# Substitutions in a nanobody against a Fic/DOC family protein

The target is a Fic/DOC family protein from Alteromonadales.

Target sequence: MSGIENGSVMFITGLVSGVQSGGFEFTAAAQILKCLTQFEKEYLSKFNGLNSFSRDEVVSYLAESHVEFILIHPFREGNGRLSRLILDVMAVKAGYLPLDYGIWEQNRDFYFKSIQAGLGGDYQHMARLVNDVLSAKNE

Starting nanobody, numbered sequentially along the chain: QVQLVESGGGLVQAGGSLRLSCAASGIILRHFSMAWYRQDPGKQRALVARILRAGVTDYDDSVKGRFTISRDNAKNTVHLQMNSLKPEDTAVYYCNARLVSLGLDYWGQGTQVTVSS

Co-folded model of the target and the binder:
């Protein structure tokens, strides 16, 4: 399962125009594996302090990790579903309920603009989207 | 050409403080996750502190409350304020800049920190 051709890929492809499919497919796959390894190290492995973060910190962390995963876009399809699974696992680890993505599905144009803004390091819009779907923390 | 240069290491007595600095050229640090790692002889580098692109900080349990990572975007530098130093903090400290979605991972040459009793 490799590839960069679907709806999310159009956004990423616009970013990296000039990538040639034939000669770059193997190199792109190798780069994706490197990126996923770094994603795990940066956002997934041994970050057992999520339940001690404030709500604002959780929102920022989820927003950044979500944008970064979507930008890697490691699979031909299913990236959206996998990204939401990752978000749900992190939300639960932080002491919240799994997220309800209905608001995101109703606001797809804003969602894609939020991913695009995150490309330049501006996570404010994605943080708003995360905050809109993140439950109250259990006391 | 990307270059990270650490400074501020040295010899200090236990209970003392040091402030490590990492100056970057060839990249704009605001766009990277920045971290400090330590390396003991014969071991792999271990995370000490990091500041994510969105500003969230994370620390190894052994340094929480004693060390603070901060970013100065105007000077394109990242810092590690090291307070209440202990002999076990002795190591070579490395600056790291990472951008996960592009697979970028830059390292400095390291600065020695030695804490005497």

Every structure and binding outcome here is a computer prediction, not a measurement.

## Variant 1: p.Leu99Asp

With p.Leu99Asp in CDR3, the predicted effect is strongly negative. Leu99 only grazes the target's Gln38 and Glu68, yet the aspartate version has no reliable docked position. Repulsion from Glu68 or a change in loop shape could be responsible.

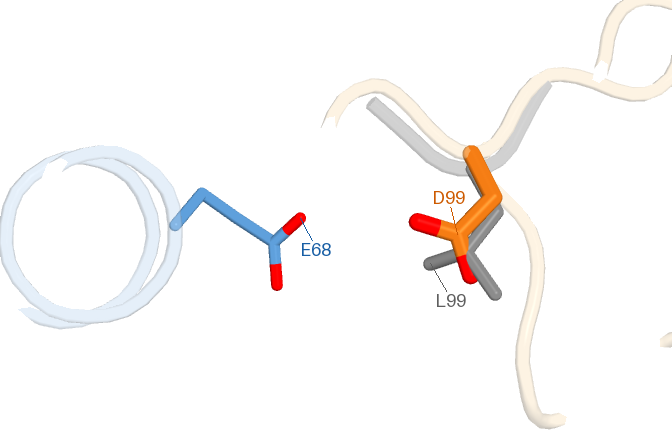
p.Leu99Asp near target Glu68, overlaid on the earlier pose, with the old side chain gray, the new one orange and target residues blue. Throughout, dashed lines are the polar contacts of just the one model drawn; the text counts only contacts that most of the models share.

## Variant 2: p.Leu99Asn

The p.Leu99Asn variant is expected to be a much weaker binder. It also fails to dock convincingly, although asparagine is neutral, so charge alone cannot explain both results. The leucine's faint contacts offer little explanation.

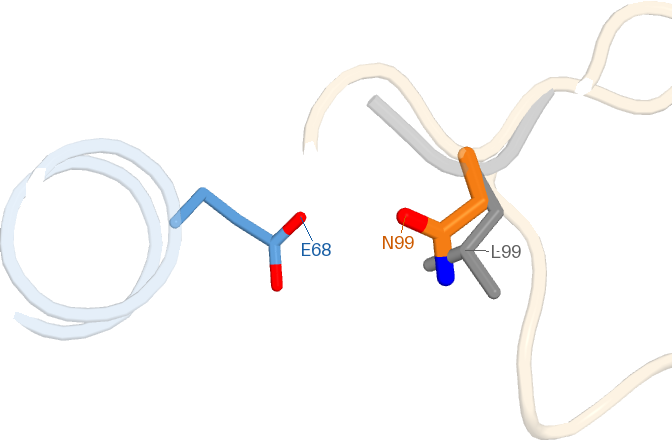
p.Leu99Asn near target Glu68, overlaid on the earlier pose.

## Variant 3: p.Asp58Ile

In CDR2, p.Asp58Ile outperforms the starting design in silico and becomes the incumbent. Asp58 has no lasting target contact, whereas isoleucine packs against the target's Lys46 and Tyr61. An aromatic ring and a lysine's hydrocarbon stem plausibly suit a nonpolar neighbor.

Nearby, binder Asp60 gains a salt bridge to Lys46, and binder Arg50 and Leu52 add packing against target Glu42 and Glu64, respectively. Arg50 loses a hydrogen bond to the Glu42 backbone, and binder Val100 loses contact with target Tyr43.

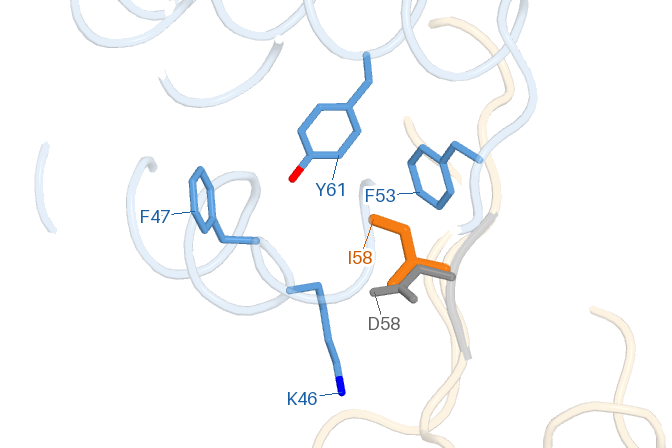
p.Asp58Ile with target Lys46, Phe47, Phe53 and Tyr61.

## Variant 4: p.His31Arg

The CDR1 substitution p.His31Arg leaves predicted binding about the same and is not kept. Both histidine and arginine merely brush the target's Gly120, so the longer, charged side chain appears to find nothing useful.

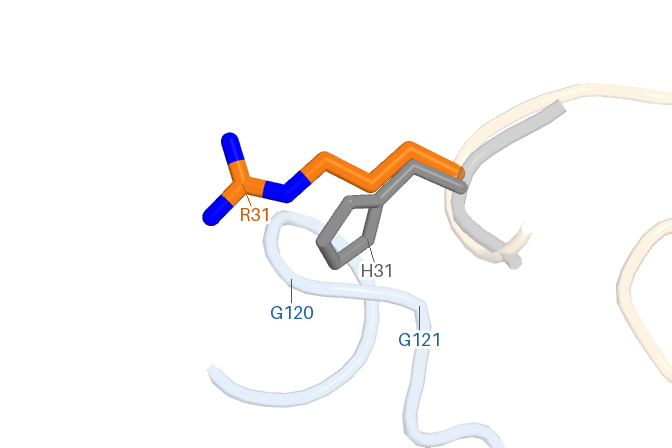
p.His31Arg beside target Gly120 and Gly121.

## Variant 5: p.Arg53His

The calculation heavily disfavors p.Arg53His in CDR2. Arg53 forms a salt bridge with target Glu68, packs against and hydrogen-bonds to Tyr123, and uses its backbone to bond to Glu64. With histidine, no credible complex emerges. Shorter and mostly uncharged, it probably cannot replace arginine at this acidic patch.

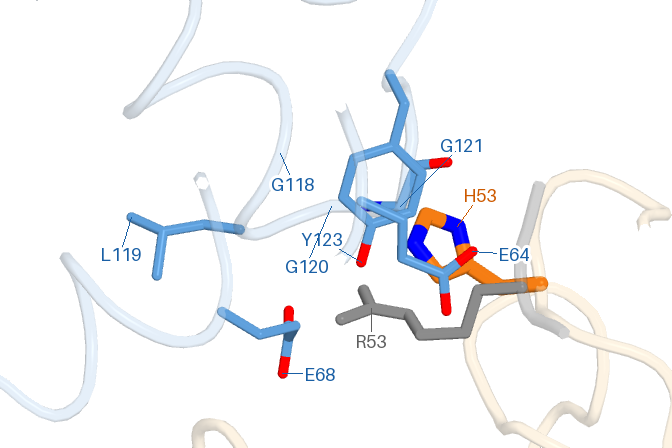
p.Arg53His overlaid on the earlier pose, near target Glu64, Glu68 and Tyr123.

## Variant 6: p.His31Arg and p.Leu52Glu

Together, p.His31Arg and p.Leu52Glu are predicted to bind far more weakly, and docking becomes uncertain. The arginine was harmless alone, which points to the glutamate. Leu52, in CDR2, nestles among the target's Glu42, Tyr43, Tyr61 and Glu64, so an acid here would likely sacrifice nonpolar packing while facing two like charges.

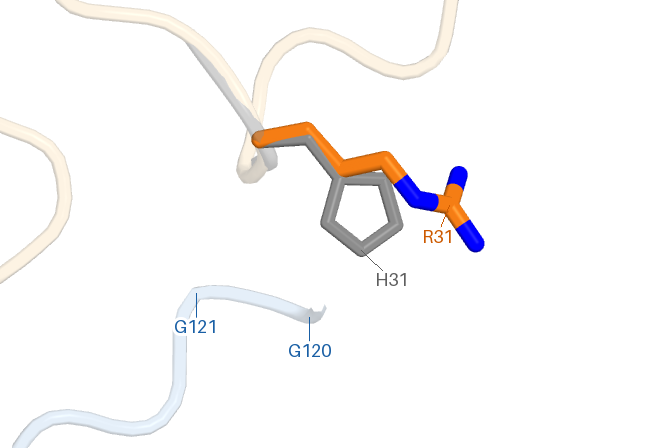
p.His31Arg overlaid on the earlier pose, beside target Gly120 and Gly121.

## Variant 7: p.Ile58Lys and p.Asp105Ser

The combination of p.Ile58Lys and p.Asp105Ser underperforms badly in silico, with no dependable binding mode. Lysine puts a positive charge where Ile58 rested on target Lys46 and Tyr61, while Asp105 in CDR3 only skimmed target Gln38. Repulsion between the lysines is plausible, but neither substitution is tested alone.

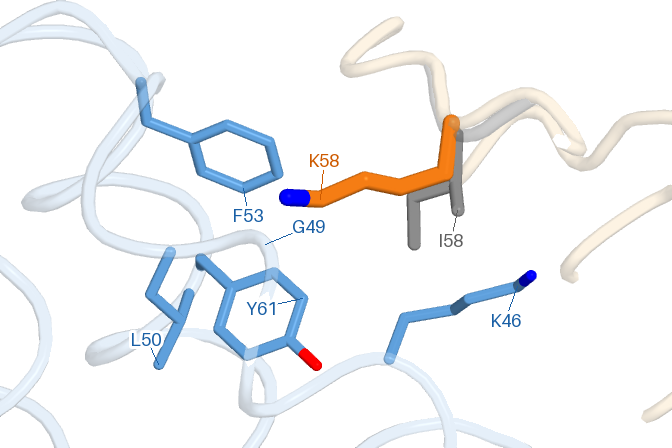
p.Ile58Lys overlaid on the earlier pose, near target Lys46, Phe53 and Tyr61.

## Variant 8: p.Leu52Val and p.Ser101Leu

For p.Leu52Val with p.Ser101Leu, the predicted effect is sharply negative. Valine shortens the binder's reach toward target Tyr43 and Tyr61. In CDR3, Ser101 hydrogen-bonds to target Glu68 through both backbone and side chain and packs on Leu71; leucine removes the hydroxyl and adds bulk. Either change could explain why the variant finds no settled position.

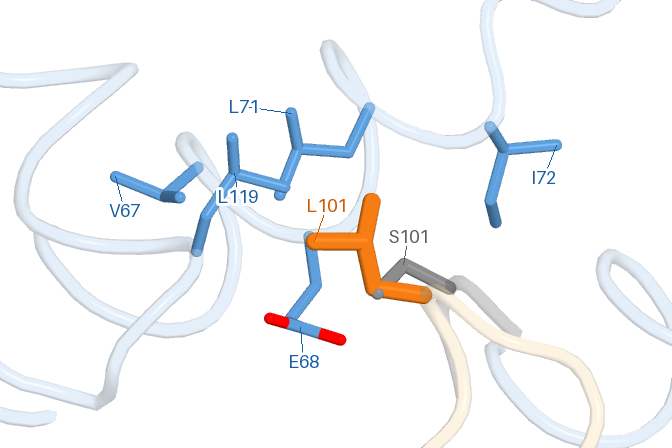
p.Ser101Leu overlaid on the earlier pose, near target Glu68, Leu71 and Ile72.

## Variant 9: p.Thr57Gln and p.Leu99Asn

Carrying p.Thr57Gln and p.Leu99Asn, the nanobody is predicted to bind more tightly, and it takes over as the incumbent. Neither position does much directly: Gln57 in CDR2 grazes target Phe53 as threonine did, and Asn99 retains only faint contact with target Glu68.

The gains lie elsewhere. Binder Arg53 adds a salt bridge to target Glu64 and packs on Glu68, while binder Val56 reaches target Tyr61, suggesting a subtle reseating of the loops. Asn99 fared badly in variant 2, without Ile58 or Gln57, so its effect seems to depend on context. Neither new substitution can take sole credit.

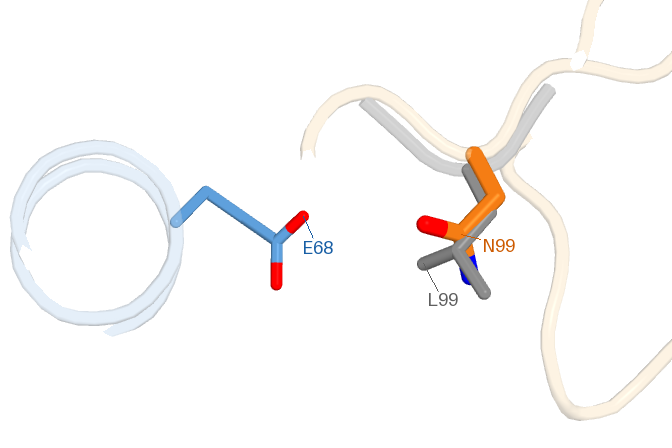
p.Leu99Asn beside target Glu68.

## Variant 10: p.Tyr59Asn and p.Gly103Thr

Adding p.Tyr59Asn and p.Gly103Thr gives what is expected to be a far weaker binder, with no trustworthy docking. Tyr59 in CDR2 has no persistent target contact, while Gly103 in CDR3 makes a backbone hydrogen bond to target Lys34. Threonine may restrict the backbone shape that bond needs, or losing the tyrosine may unsettle the nanobody itself.

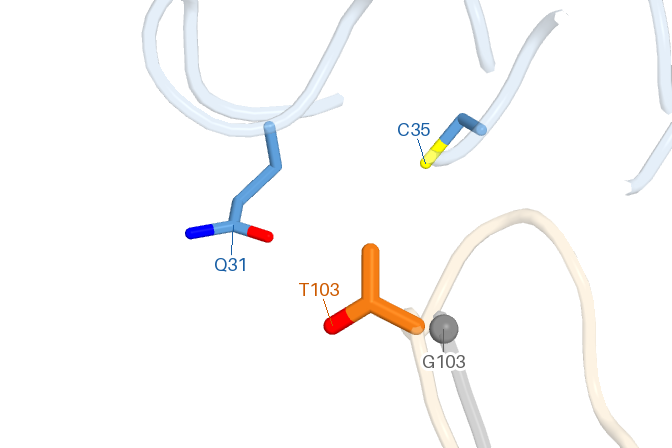
p.Gly103Thr with target Gln31 and Cys35.

## Variant 11: p.Arg53Met and p.Leu102Arg

The pair p.Arg53Met and p.Leu102Arg is strongly disfavored by the calculation, and no clear complex forms. Leu102 in CDR3 has no regular partner on the target. Arg53, however, bridges target Glu64 and Glu68 and hydrogen-bonds to Tyr123, so the uncharged methionine is the likelier cause.

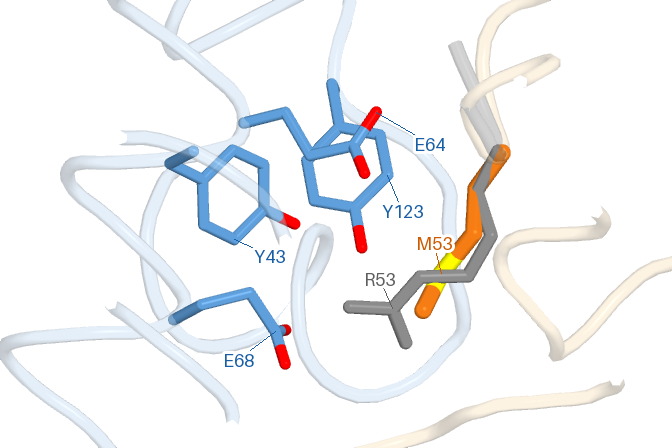
p.Arg53Met overlaid on the earlier pose, among target Tyr43, Glu64, Glu68 and Tyr123.

## Variant 12: p.Ile58Phe and p.Tyr59Asp

With p.Ile58Phe and p.Tyr59Asp, predicted binding is much weaker. Phenylalanine keeps contact with target Lys46 but trades Tyr61 for Phe53, and position 59 still has no steady partner. Binder Arg50 and Arg98 also lose their contacts with target Lys41. The ring may fit poorly, though the loss of Tyr59 could matter too.

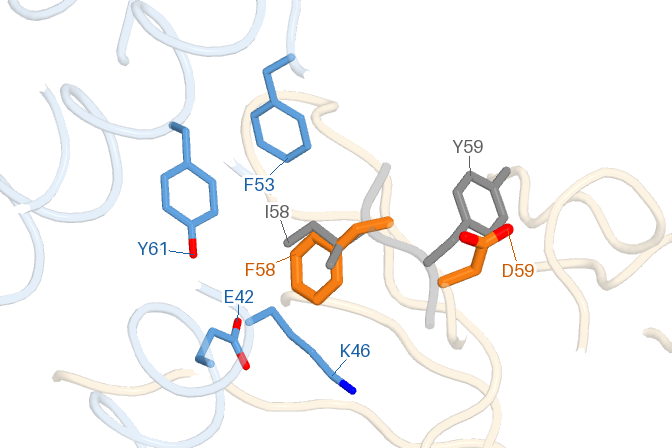
p.Ile58Phe and p.Tyr59Asp with target Glu42, Lys46, Phe53 and Tyr61.

## Variant 13: p.His31Arg and p.Leu102Arg

In silico, p.His31Arg plus p.Leu102Arg performs about as well as the incumbent, which stays. Arg31 again brushes target Gly120, and Arg102 only skims target Gln31 and Leu119. The same Lys41 contacts disappear as in variant 12, suggesting that they are dispensable and do not explain that decline.

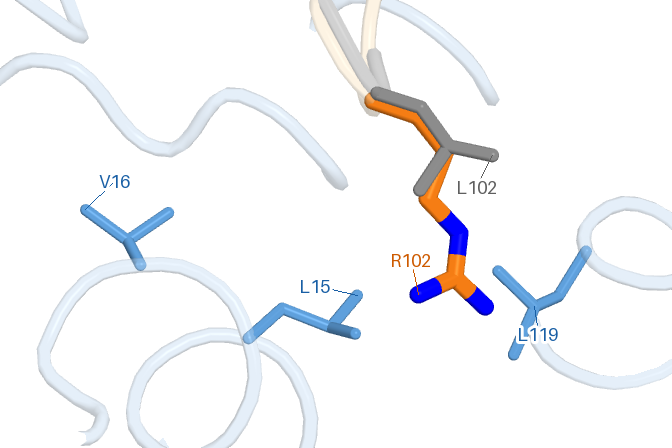
p.Leu102Arg near target Leu15, Val16 and Leu119.

## Variant 14: p.Arg98Asn

The predicted effect of p.Arg98Asn in CDR3 is roughly neutral, and it is not carried forward. Arg98 packs on target Gln38, Lys41 and Glu42 and forms a salt bridge with Glu42. Asparagine gives these up but hydrogen-bonds to Gln38, as does the backbone of binder Leu104. The new bonds may offset the loss.

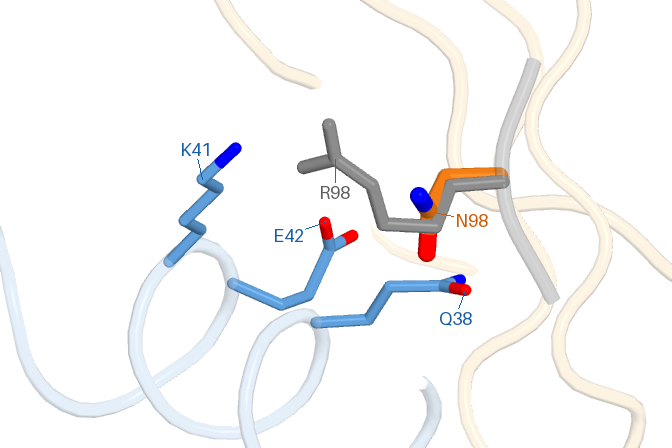
p.Arg98Asn with target Gln38, Lys41 and Glu42.

## Variant 15: p.Arg53Met

On its own, p.Arg53Met is predicted to bind much more weakly. No convincing complex remains, so this substitution is enough to account for variant 11. Methionine is long and flexible but cannot form salt bridges to target Glu64 and Glu68, which suggests that nonpolar reach is insufficient here.

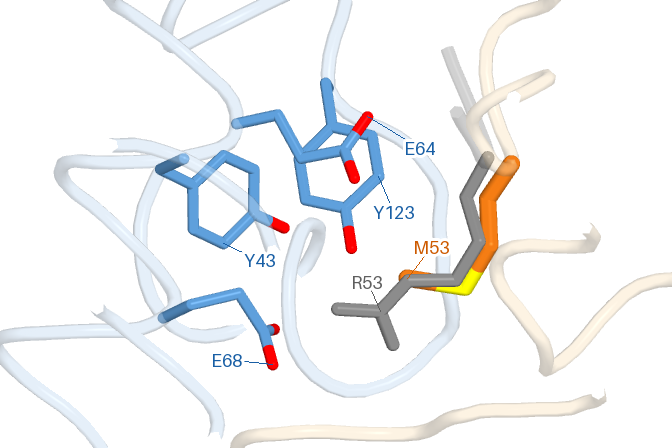
p.Arg53Met overlaid on the earlier pose, with target Tyr43, Glu64, Glu68 and Tyr123.

## Variant 16: p.Arg53Met and p.Arg98Asn

Combining p.Arg53Met with p.Arg98Asn underperforms by a wide margin in silico, again without reliable docking. Both arginines form salt bridges to target glutamates, but the single substitutions show that they differ in importance. Asn98 is tolerated alone and does nothing evident to rescue Met53.

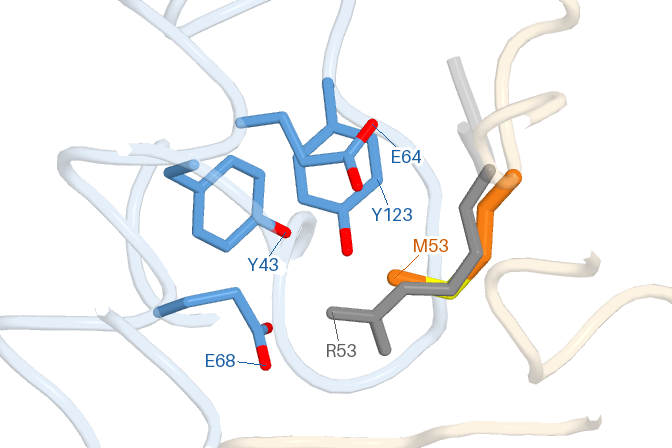
p.Arg53Met from the double variant, overlaid on the earlier pose near target Glu64, Glu68 and Tyr123.

## Variant 17: p.Ile58Leu

The calculation disfavors p.Ile58Leu. Leucine packs on target Phe53 instead of Lys46 and Tyr61. Binder Leu47 and Asp60 lose their contacts with Lys46, and binder Arg50 loses its bond to the target's Lys41 backbone. A new backbone hydrogen bond from binder Leu102 to target Gln31 does not compensate. Since the two side chains are isomers, isoleucine's advantage probably lies in its branching.

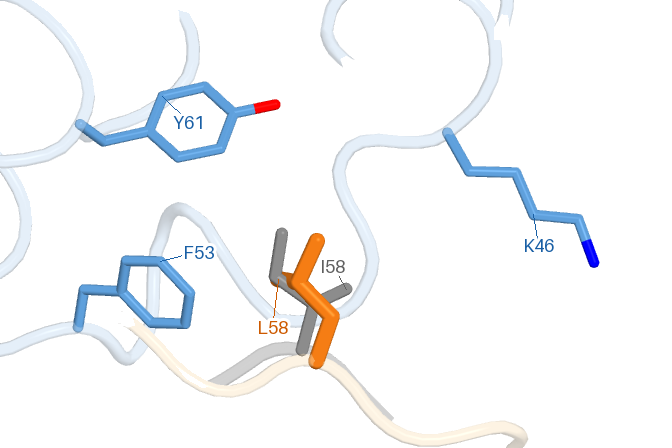
p.Ile58Leu with target Lys46, Phe53 and Tyr61.

## What the predictions favor

The best design is variant 9, carrying p.Thr57Gln, p.Asp58Ile and p.Leu99Asn. It far outperforms the starting nanobody in silico, though confidence in its modelled interface is only moderate.

Final sequence: QVQLVESGGGLVQAGGSLRLSCAASGIILRHFSMAWYRQDPGKQRALVARILRAGVQIYDDSVKGRFTISRDNAKNTVHLQMNSLKPEDTAVYYCNARNVSLGLDYWGQGTQVTVSS

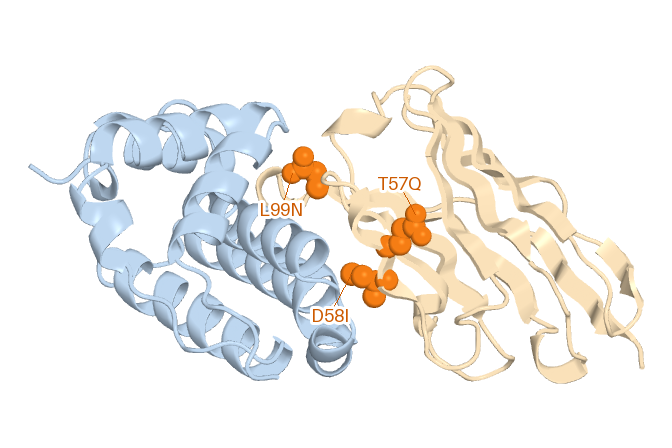
The final complex, with the target pale blue, the binder pale orange and side chains that differ from the start as orange spheres.

The predictions favor arginine at binder position 53, facing the target's Glu64, Glu68 and Tyr123. They also favor well-fitted nonpolar side chains around target Tyr61: leucine at 52 and, specifically, isoleucine at 58, which also packs on Lys46 beside the salt bridge from binder Asp60.

Binder Ser33 and Arg50 make polar contacts with target Glu42, while Val56 and Val100 add packing, though none of these is varied. Small residues at 101 and 103, hydrogen-bonding to target Glu68 and Lys34, look worth keeping, as does Tyr59, but that evidence comes only from paired substitutions. Positions 31 and 102 tolerate arginine, and 98 tolerates asparagine.

The calculations argue against histidine or methionine at 53, charged residues at 52 or 58, and treating position 99 as freely changeable just because it has so little contact with the target.